The target was ribosome-binding factor A from Sedimentisphaeraceae, and the starting design was a 67-residue minibinder.

Target sequence: MLENRRKLRMARIIKEVVSDAIQNHLSDPRIQGFVSVTEVELTPDLRNASVHLSFIPEDTAEITLRAIKHARGHIQTLLAHELNIRFCPIISFHEDLKYKKAGETLKIIEKIADELHKKDAEQNIQDQDTEDIK

Starting binder sequence: SRIRRRVYGLFRELMRELRASRDPEAAELAELAGNLYPIAENAFVPQEFEHVESHVRPLLERARQLN

Modelled complex:
Amino acid sequence: MLENRRKLRMARIIKEVVSDAIQNHLSDPRIQGFVSVTEVELTPDLRNASVHLSFIPEDTAEITLRAIKHARGHIQTLLAHELNIRFCPIISFHEDLKYKKAGETLKIIEKIADELHKKDAEQNIQDQDTEDIK
Amino acid sequence: SRIRRRVYGLFRELMRELRASRDPEAAELAELAGNLYPIAENAFVPQEFEHVESHVRPLLERARQLN
């Protein structure tokens, strides 16, 4: 029970630090699109942490994941400093394929937004024409 | 956090609009909302919530057009 709570707290901290690092502390131009940490799985001994990532759009996944893996050492250092402990779980990165459908959904919603935006632009042009008549 | 509350508030309003609608498109929008919601549940940093918000708002606007 207490070990499960410690594991959950550690997983939350890892998610926080890794999310922040990816968003704000990596400058690799191969990191494109939106990257999210969806799950952190810790071994029972807390020595290893598997960090699962989603990639939007999905076609950025391979190159972005490779770039994040290349930055693993940097992210590991950031995590160790944040935890202020010498015993930091060794992190590894994996794609979370469960979110592939979510990426397709985002593309559909973006099309809806584009149609709404086109409507607004057409309406603004019509409004400007009617204001000339006023 | 403030943005987290705003995003979940948008989802609540969206579902209210969709439940009130008799338009067949409401079911499609509800499915899209349901697929988007897990992304919000996994969001943690503000940029993640901003990303979700940018997709919930068009759904809400479309849902209001149905009513």

All structures and outcomes described here came from a computational model, and none was measured at the bench.

The first mutant carried F44→Y in a binder loop and was, by the model, about as likely to bind as the starting design. The phenylalanine had rested against target R12 and E16. Tyrosine stayed on E16 and formed a hydrogen bond with it but left R12, while binder E48 lost its hydrogen bond to target S36. These changes may have offset one another, and the starting design remained the current lead.

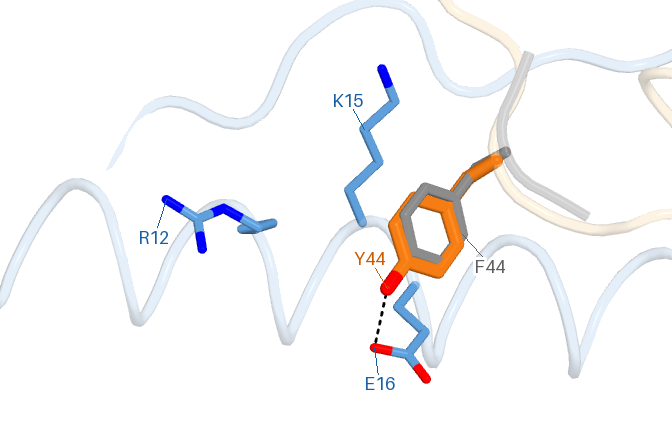
Binder F44→Y beside target R12, K15 and E16, with the old side chain in gray, the new one in orange and the target's residues in blue. Each close-up shows one of several predicted models, with close polar atoms joined by dashes; only those that persist from model to model count as bonds in the text.

H55→Y, in the binder's third helix, gave a mutant that the model judged more likely to bind. Histidine had lain against target L106 and I109 and hydrogen-bonded to E110. Tyrosine preserved all of this and also packed against E110, probably because its larger ring covered more of the target helix while still offering a hydrogen-bond donor. Binder I39 also reached target F34. This mutant became the current lead.

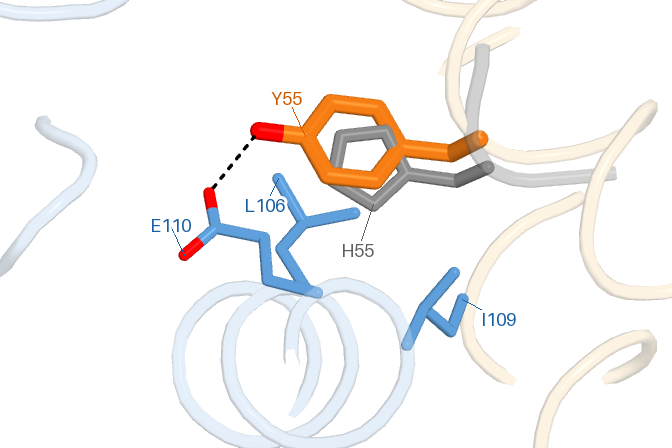
Binder H55→Y with target L106, I109 and E110.

With E48→Q, also in the third helix, the predicted likelihood of binding was essentially unchanged. The glutamate had leaned on target Q23, whereas glutamine only grazed that residue, S19 and the strand from F34 to S36. Neither the charge nor the contact seemed to matter much in this background, and the replacement was not kept.

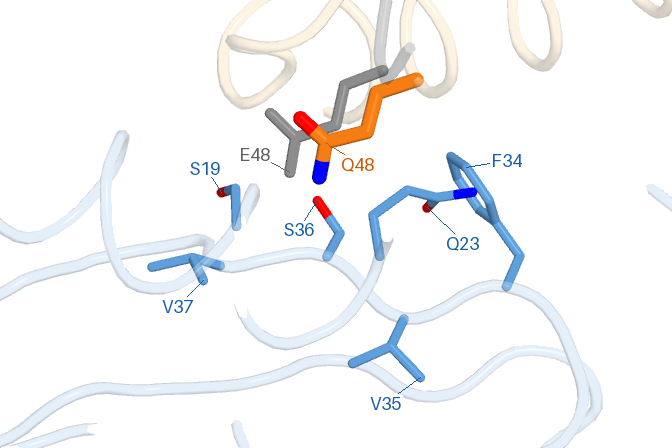
Binder E48→Q near target S19, Q23 and F34 to V37.

A mutant combining E31→L in the second helix with P58→Q in the third was far less likely to bind, according to the model. Binder E31 had only brushed target K101, and P58 had sat against target A113. The mutant could not be placed reliably on the target, so there were no new contacts to interpret and the loss could not be assigned to either replacement. Both were dropped.

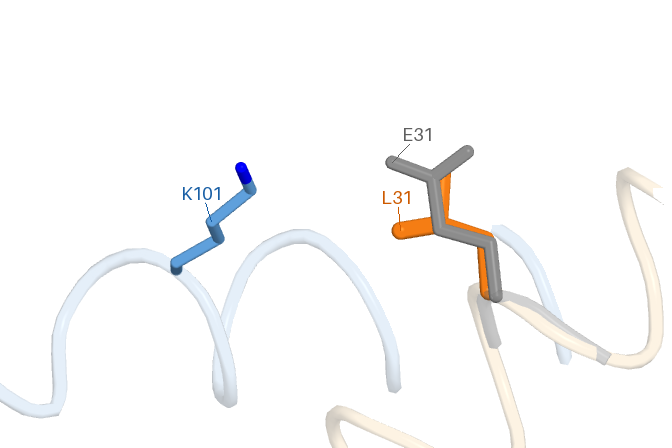
Binder E31→L near target K101, with the mutant laid onto the earlier design's pose.

E61→R, late in the third helix, made no appreciable difference to the predicted chance of binding. The glutamate had touched target L116 while lying close to the similarly charged D120. Arginine retained the L116 contact and formed a salt bridge with D120. Exposed salt bridges often contribute little because water competes for both partners, which may have applied here. The current lead was retained.

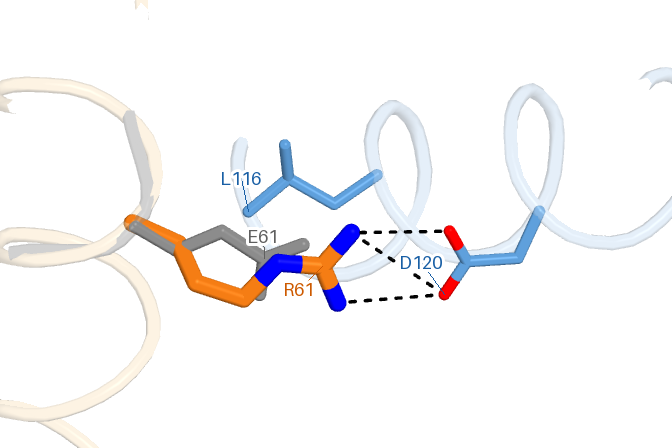
Binder E61→R with target L116 and D120.

The model rated the mutant with I39→N, in the second helix, much less likely to bind. Isoleucine had nestled among target F34, A102 and L106, a nonpolar patch where a strand and a helix met. No dependable binding mode emerged with asparagine. A polar amide would probably have had to shed water there without finding hydrogen-bond partners, and I39 was kept.

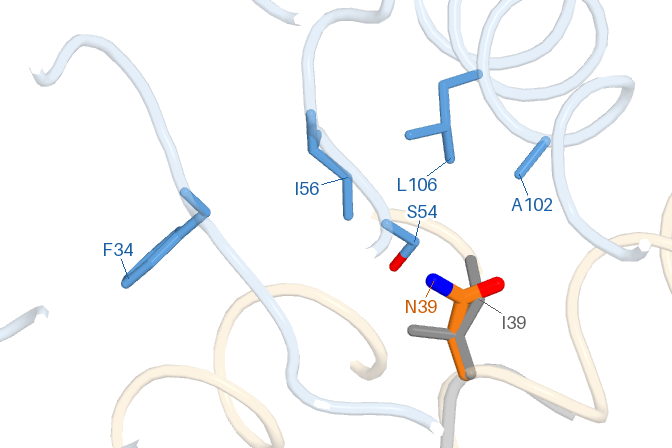
Binder I39→N among target F34, S54, I56, A102 and L106.

Together, F44→Y and E61→L left the mutant about as likely to bind as the current lead in the model. Tyrosine contacted target K15 and E16, where phenylalanine had contacted R12 and E16. Leucine stayed against target L116 and removed the negative charge near D120. Both positions appeared tolerant, although opposing effects could not be excluded, and neither replacement was carried forward.

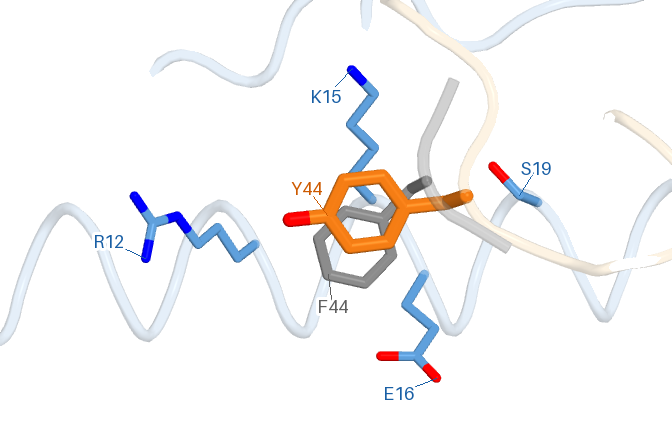
Binder F44→Y beside target R12, K15, E16 and S19.

Y55→M lowered the modelled likelihood of binding. Tyrosine had spanned target L106, I109 and E110 and hydrogen-bonded to the last of these, but the methionine mutant yielded no trustworthy pose. Histidine and tyrosine both offered a flat ring and a hydrogen-bond donor, and flexible methionine offered neither, so hydrophobicity alone was probably insufficient here. Y55 stayed.

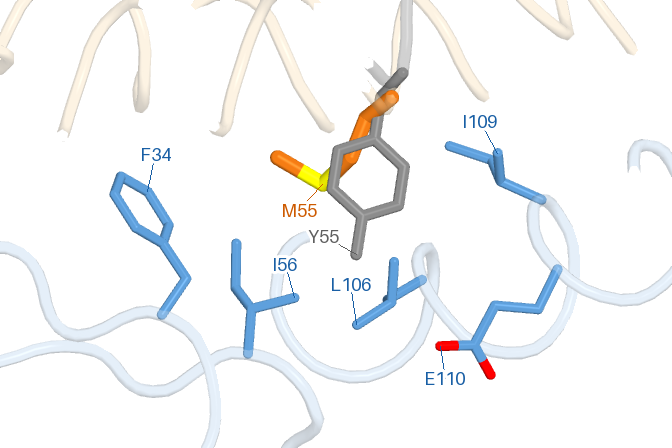
Binder Y55→M with target F34, I56, L106, I109 and E110.

H51→F, one helical turn before Y55, made the binder far more likely to bind, by the model. Histidine had touched only target F34, while phenylalanine reached both F34 and L106. A fully nonpolar ring probably suited this hydrophobic patch better than a polar imidazole. The surroundings also adjusted: binder I39 exchanged target A102 and L106 for Y99, binder P38 gained a backbone hydrogen bond to target Y99, and binder L32 reached target I109. The mutant, now carrying F51 and Y55, became the current lead.

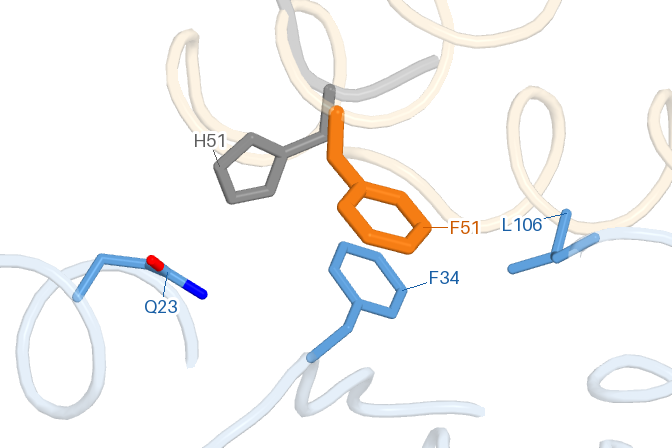
Binder H51→F with target Q23, F34 and L106.

On this background, E48→Q produced a mutant predicted to be less likely to bind. Glutamine lay against target F34, as glutamate had, and added a hydrogen bond to the backbone of target V35. However, binder L32 lost target T105 and I109, and the bond between binder P38 and target Y99 disappeared. A local gain may thus have disturbed the fit elsewhere. The same replacement had been neutral earlier, so its effect seemed to depend on its surroundings. It was set aside.

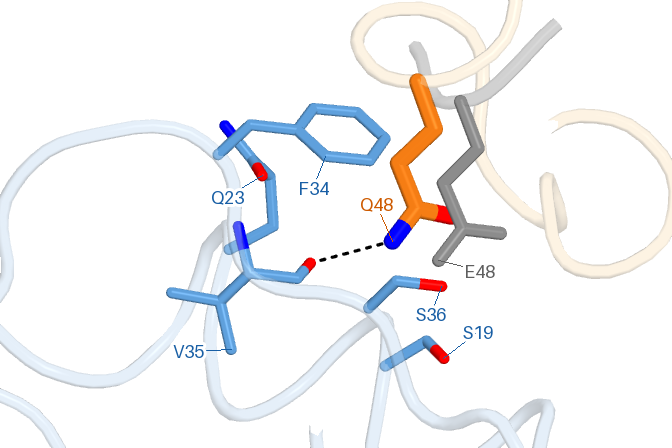
Binder E48→Q near target S19, Q23 and F34 to S36.

Pairing N42→H, at the end of the second helix, with R62→A in the third sharply reduced the computed likelihood of binding. Histidine maintained the asparagine's hydrogen bond to target Y99 and added packing against T38 and Y99. Alanine was too short to lie along target I112 as arginine had, and only skimmed I112 and L116. Binder I39 also parted from target F34. Lost hydrophobic packing was a plausible cause, but the replacements were not tested separately. Neither was retained.

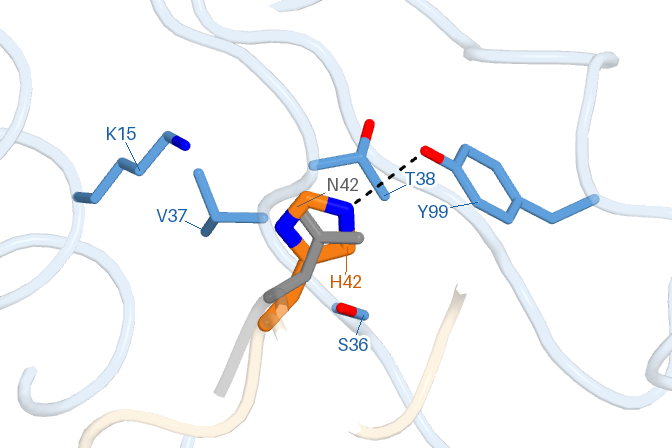
Binder N42→H with target K15, S36, V37, T38 and Y99.

The E48→F mutant was much less likely to bind in the model's estimation. Phenylalanine extended the glutamate's contact with target F34 to S36 and I56, but binder I39 lost target F34 and Y99, and binder P38 lost its bond to Y99. As with glutamine on the same lead, extra contact at position 48 coincided with losses along the second helix, suggesting that the bulky ring displaced a better arrangement. E48 was kept.

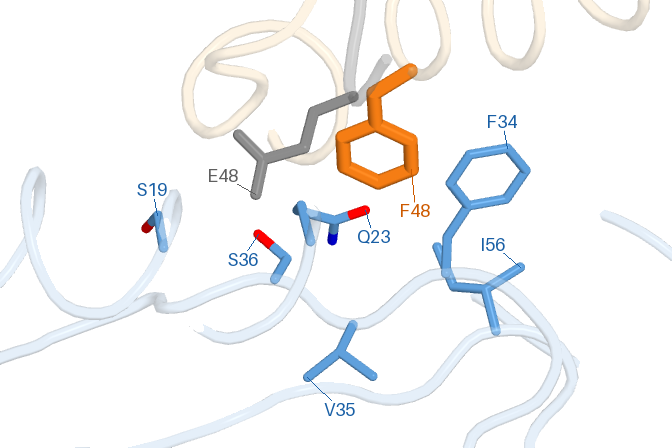
Binder E48→F with target S19, Q23, F34 to S36 and I56.

P58→Q on its own was also judged by the model to make binding less likely. Proline had fitted against target A113, and glutamine touched both A113 and I109, while the bond between binder P38 and target Y99 was again lost. Although proline usually disrupts helices, its compact ring or the bend it imposed may have suited this site. The contacts did not settle the question, and the current lead stood.

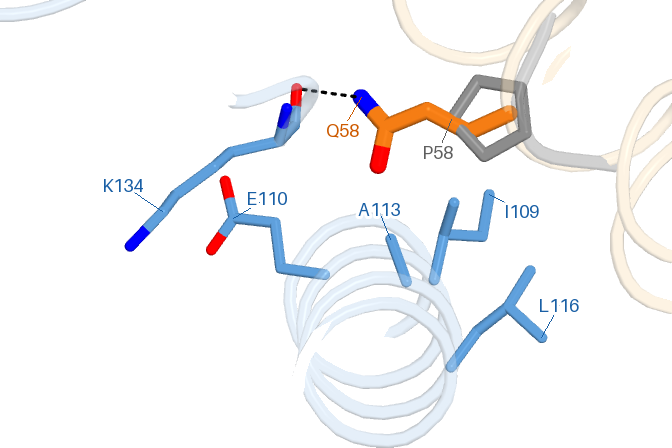
Binder P58→Q with target I109, E110, A113, L116 and K134.

A steep fall in the predicted likelihood of binding followed F51→V. Valine still touched target F34 but no longer reached L106, and binder P38 and I39 both lost target Y99. Among histidine, valine and phenylalanine, only phenylalanine had linked target F34 to L106, which suggested that the position needed both size and nonpolar character. F51 was retained.

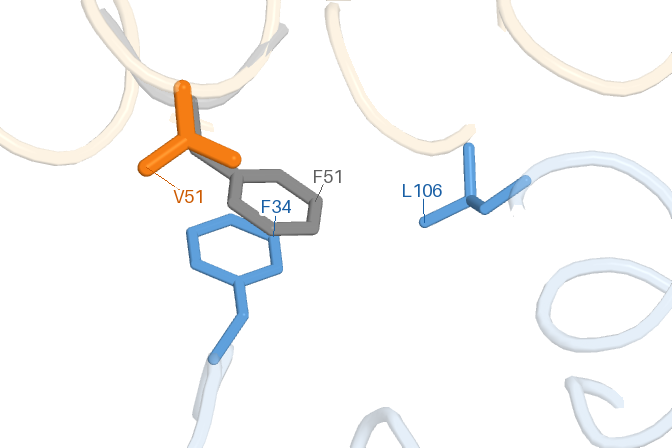
Binder F51→V with target F34 and L106.

A43→S, in the loop between the second and third helices, together with E61→R, gave a mutant more likely to bind according to the model. Neither alanine nor serine at position 43 had a consistent contact with the target. Arginine again kept target L116 and turned the like-charge pairing with D120 into a salt bridge. Nearby, binder N42 gained target T38 and binder F44 gained target S19. Because E61→R alone had been neutral on an earlier lead and A43→S was never isolated, neither could be given the credit. Both were carried into the current lead.

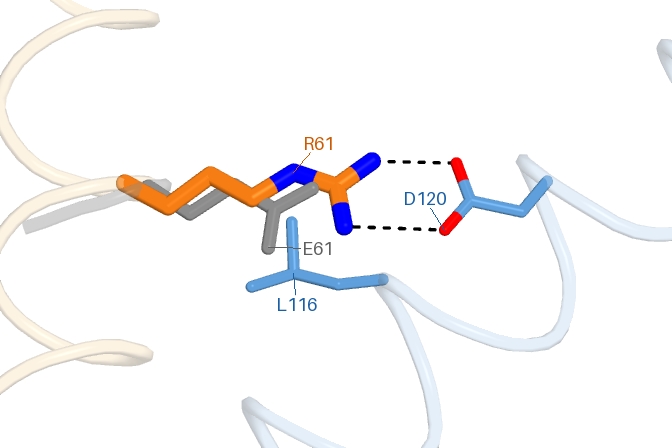
Binder E61→R with target L116 and D120.

F44→T left the modelled likelihood of binding roughly where it was. Phenylalanine had stretched across target R12, K15, E16 and S19, whereas threonine touched only K15 and E16. Binder N42 formed hydrogen bonds to target K15 and S36, perhaps compensating. An aromatic ring seemed dispensable on this polar surface, but the replacement was not adopted.

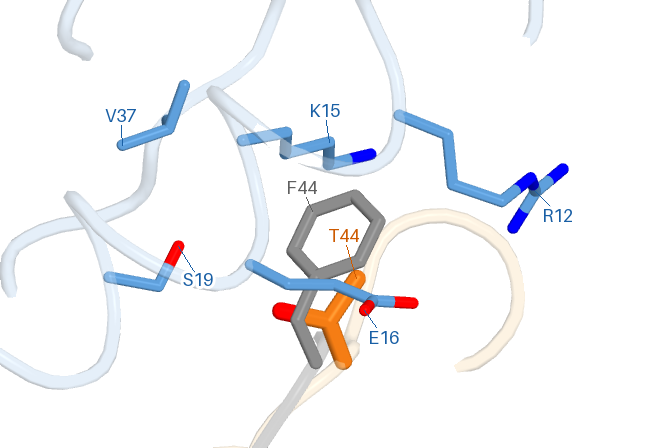
Binder F44→T beside target R12, K15, E16, S19 and V37.

The best design overall carried A43→S, H51→F, H55→Y and E61→R. By the model, it was far more likely to bind than the starting design, and its interface was predicted with confidence.

Final binder sequence: SRIRRRVYGLFRELMRELRASRDPEAAELAELAGNLYPIAENSFVPQEFEFVESYVRPLLRRARQLN

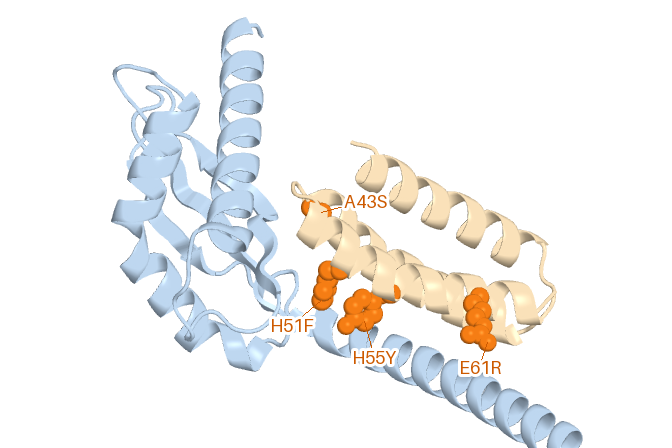
The final complex, with the target in pale blue, the binder in pale orange and the side chains that differ from the start as orange spheres.

Taken together, the predictions favored a binder that covered the target's hydrophobic surface around F34, L106 and I109. They favored a large nonpolar ring at binder position 51 to join target F34 and L106, a hydrogen-bonding ring at 55 to lie across target L106 and I109 and engage E110, and a hydrophobic side chain at 39 against target F34. Binder L32, N35, L59 and R62 added contacts along the target helix from T105 to I112, although none was tested alone. Binder position 44 tolerated aromatic and small polar residues, and position 61 accepted either charge or leucine, with arginine complementing target D120.

The predictions disfavored asparagine at binder position 39, valine at 51, methionine at 55 and glutamine in place of P58, as well as the pairing of N42→H with R62→A. Once F51 was present, they also favored glutamate at 48 over glutamine or phenylalanine, whose added local contacts came with a poorer predicted fit overall.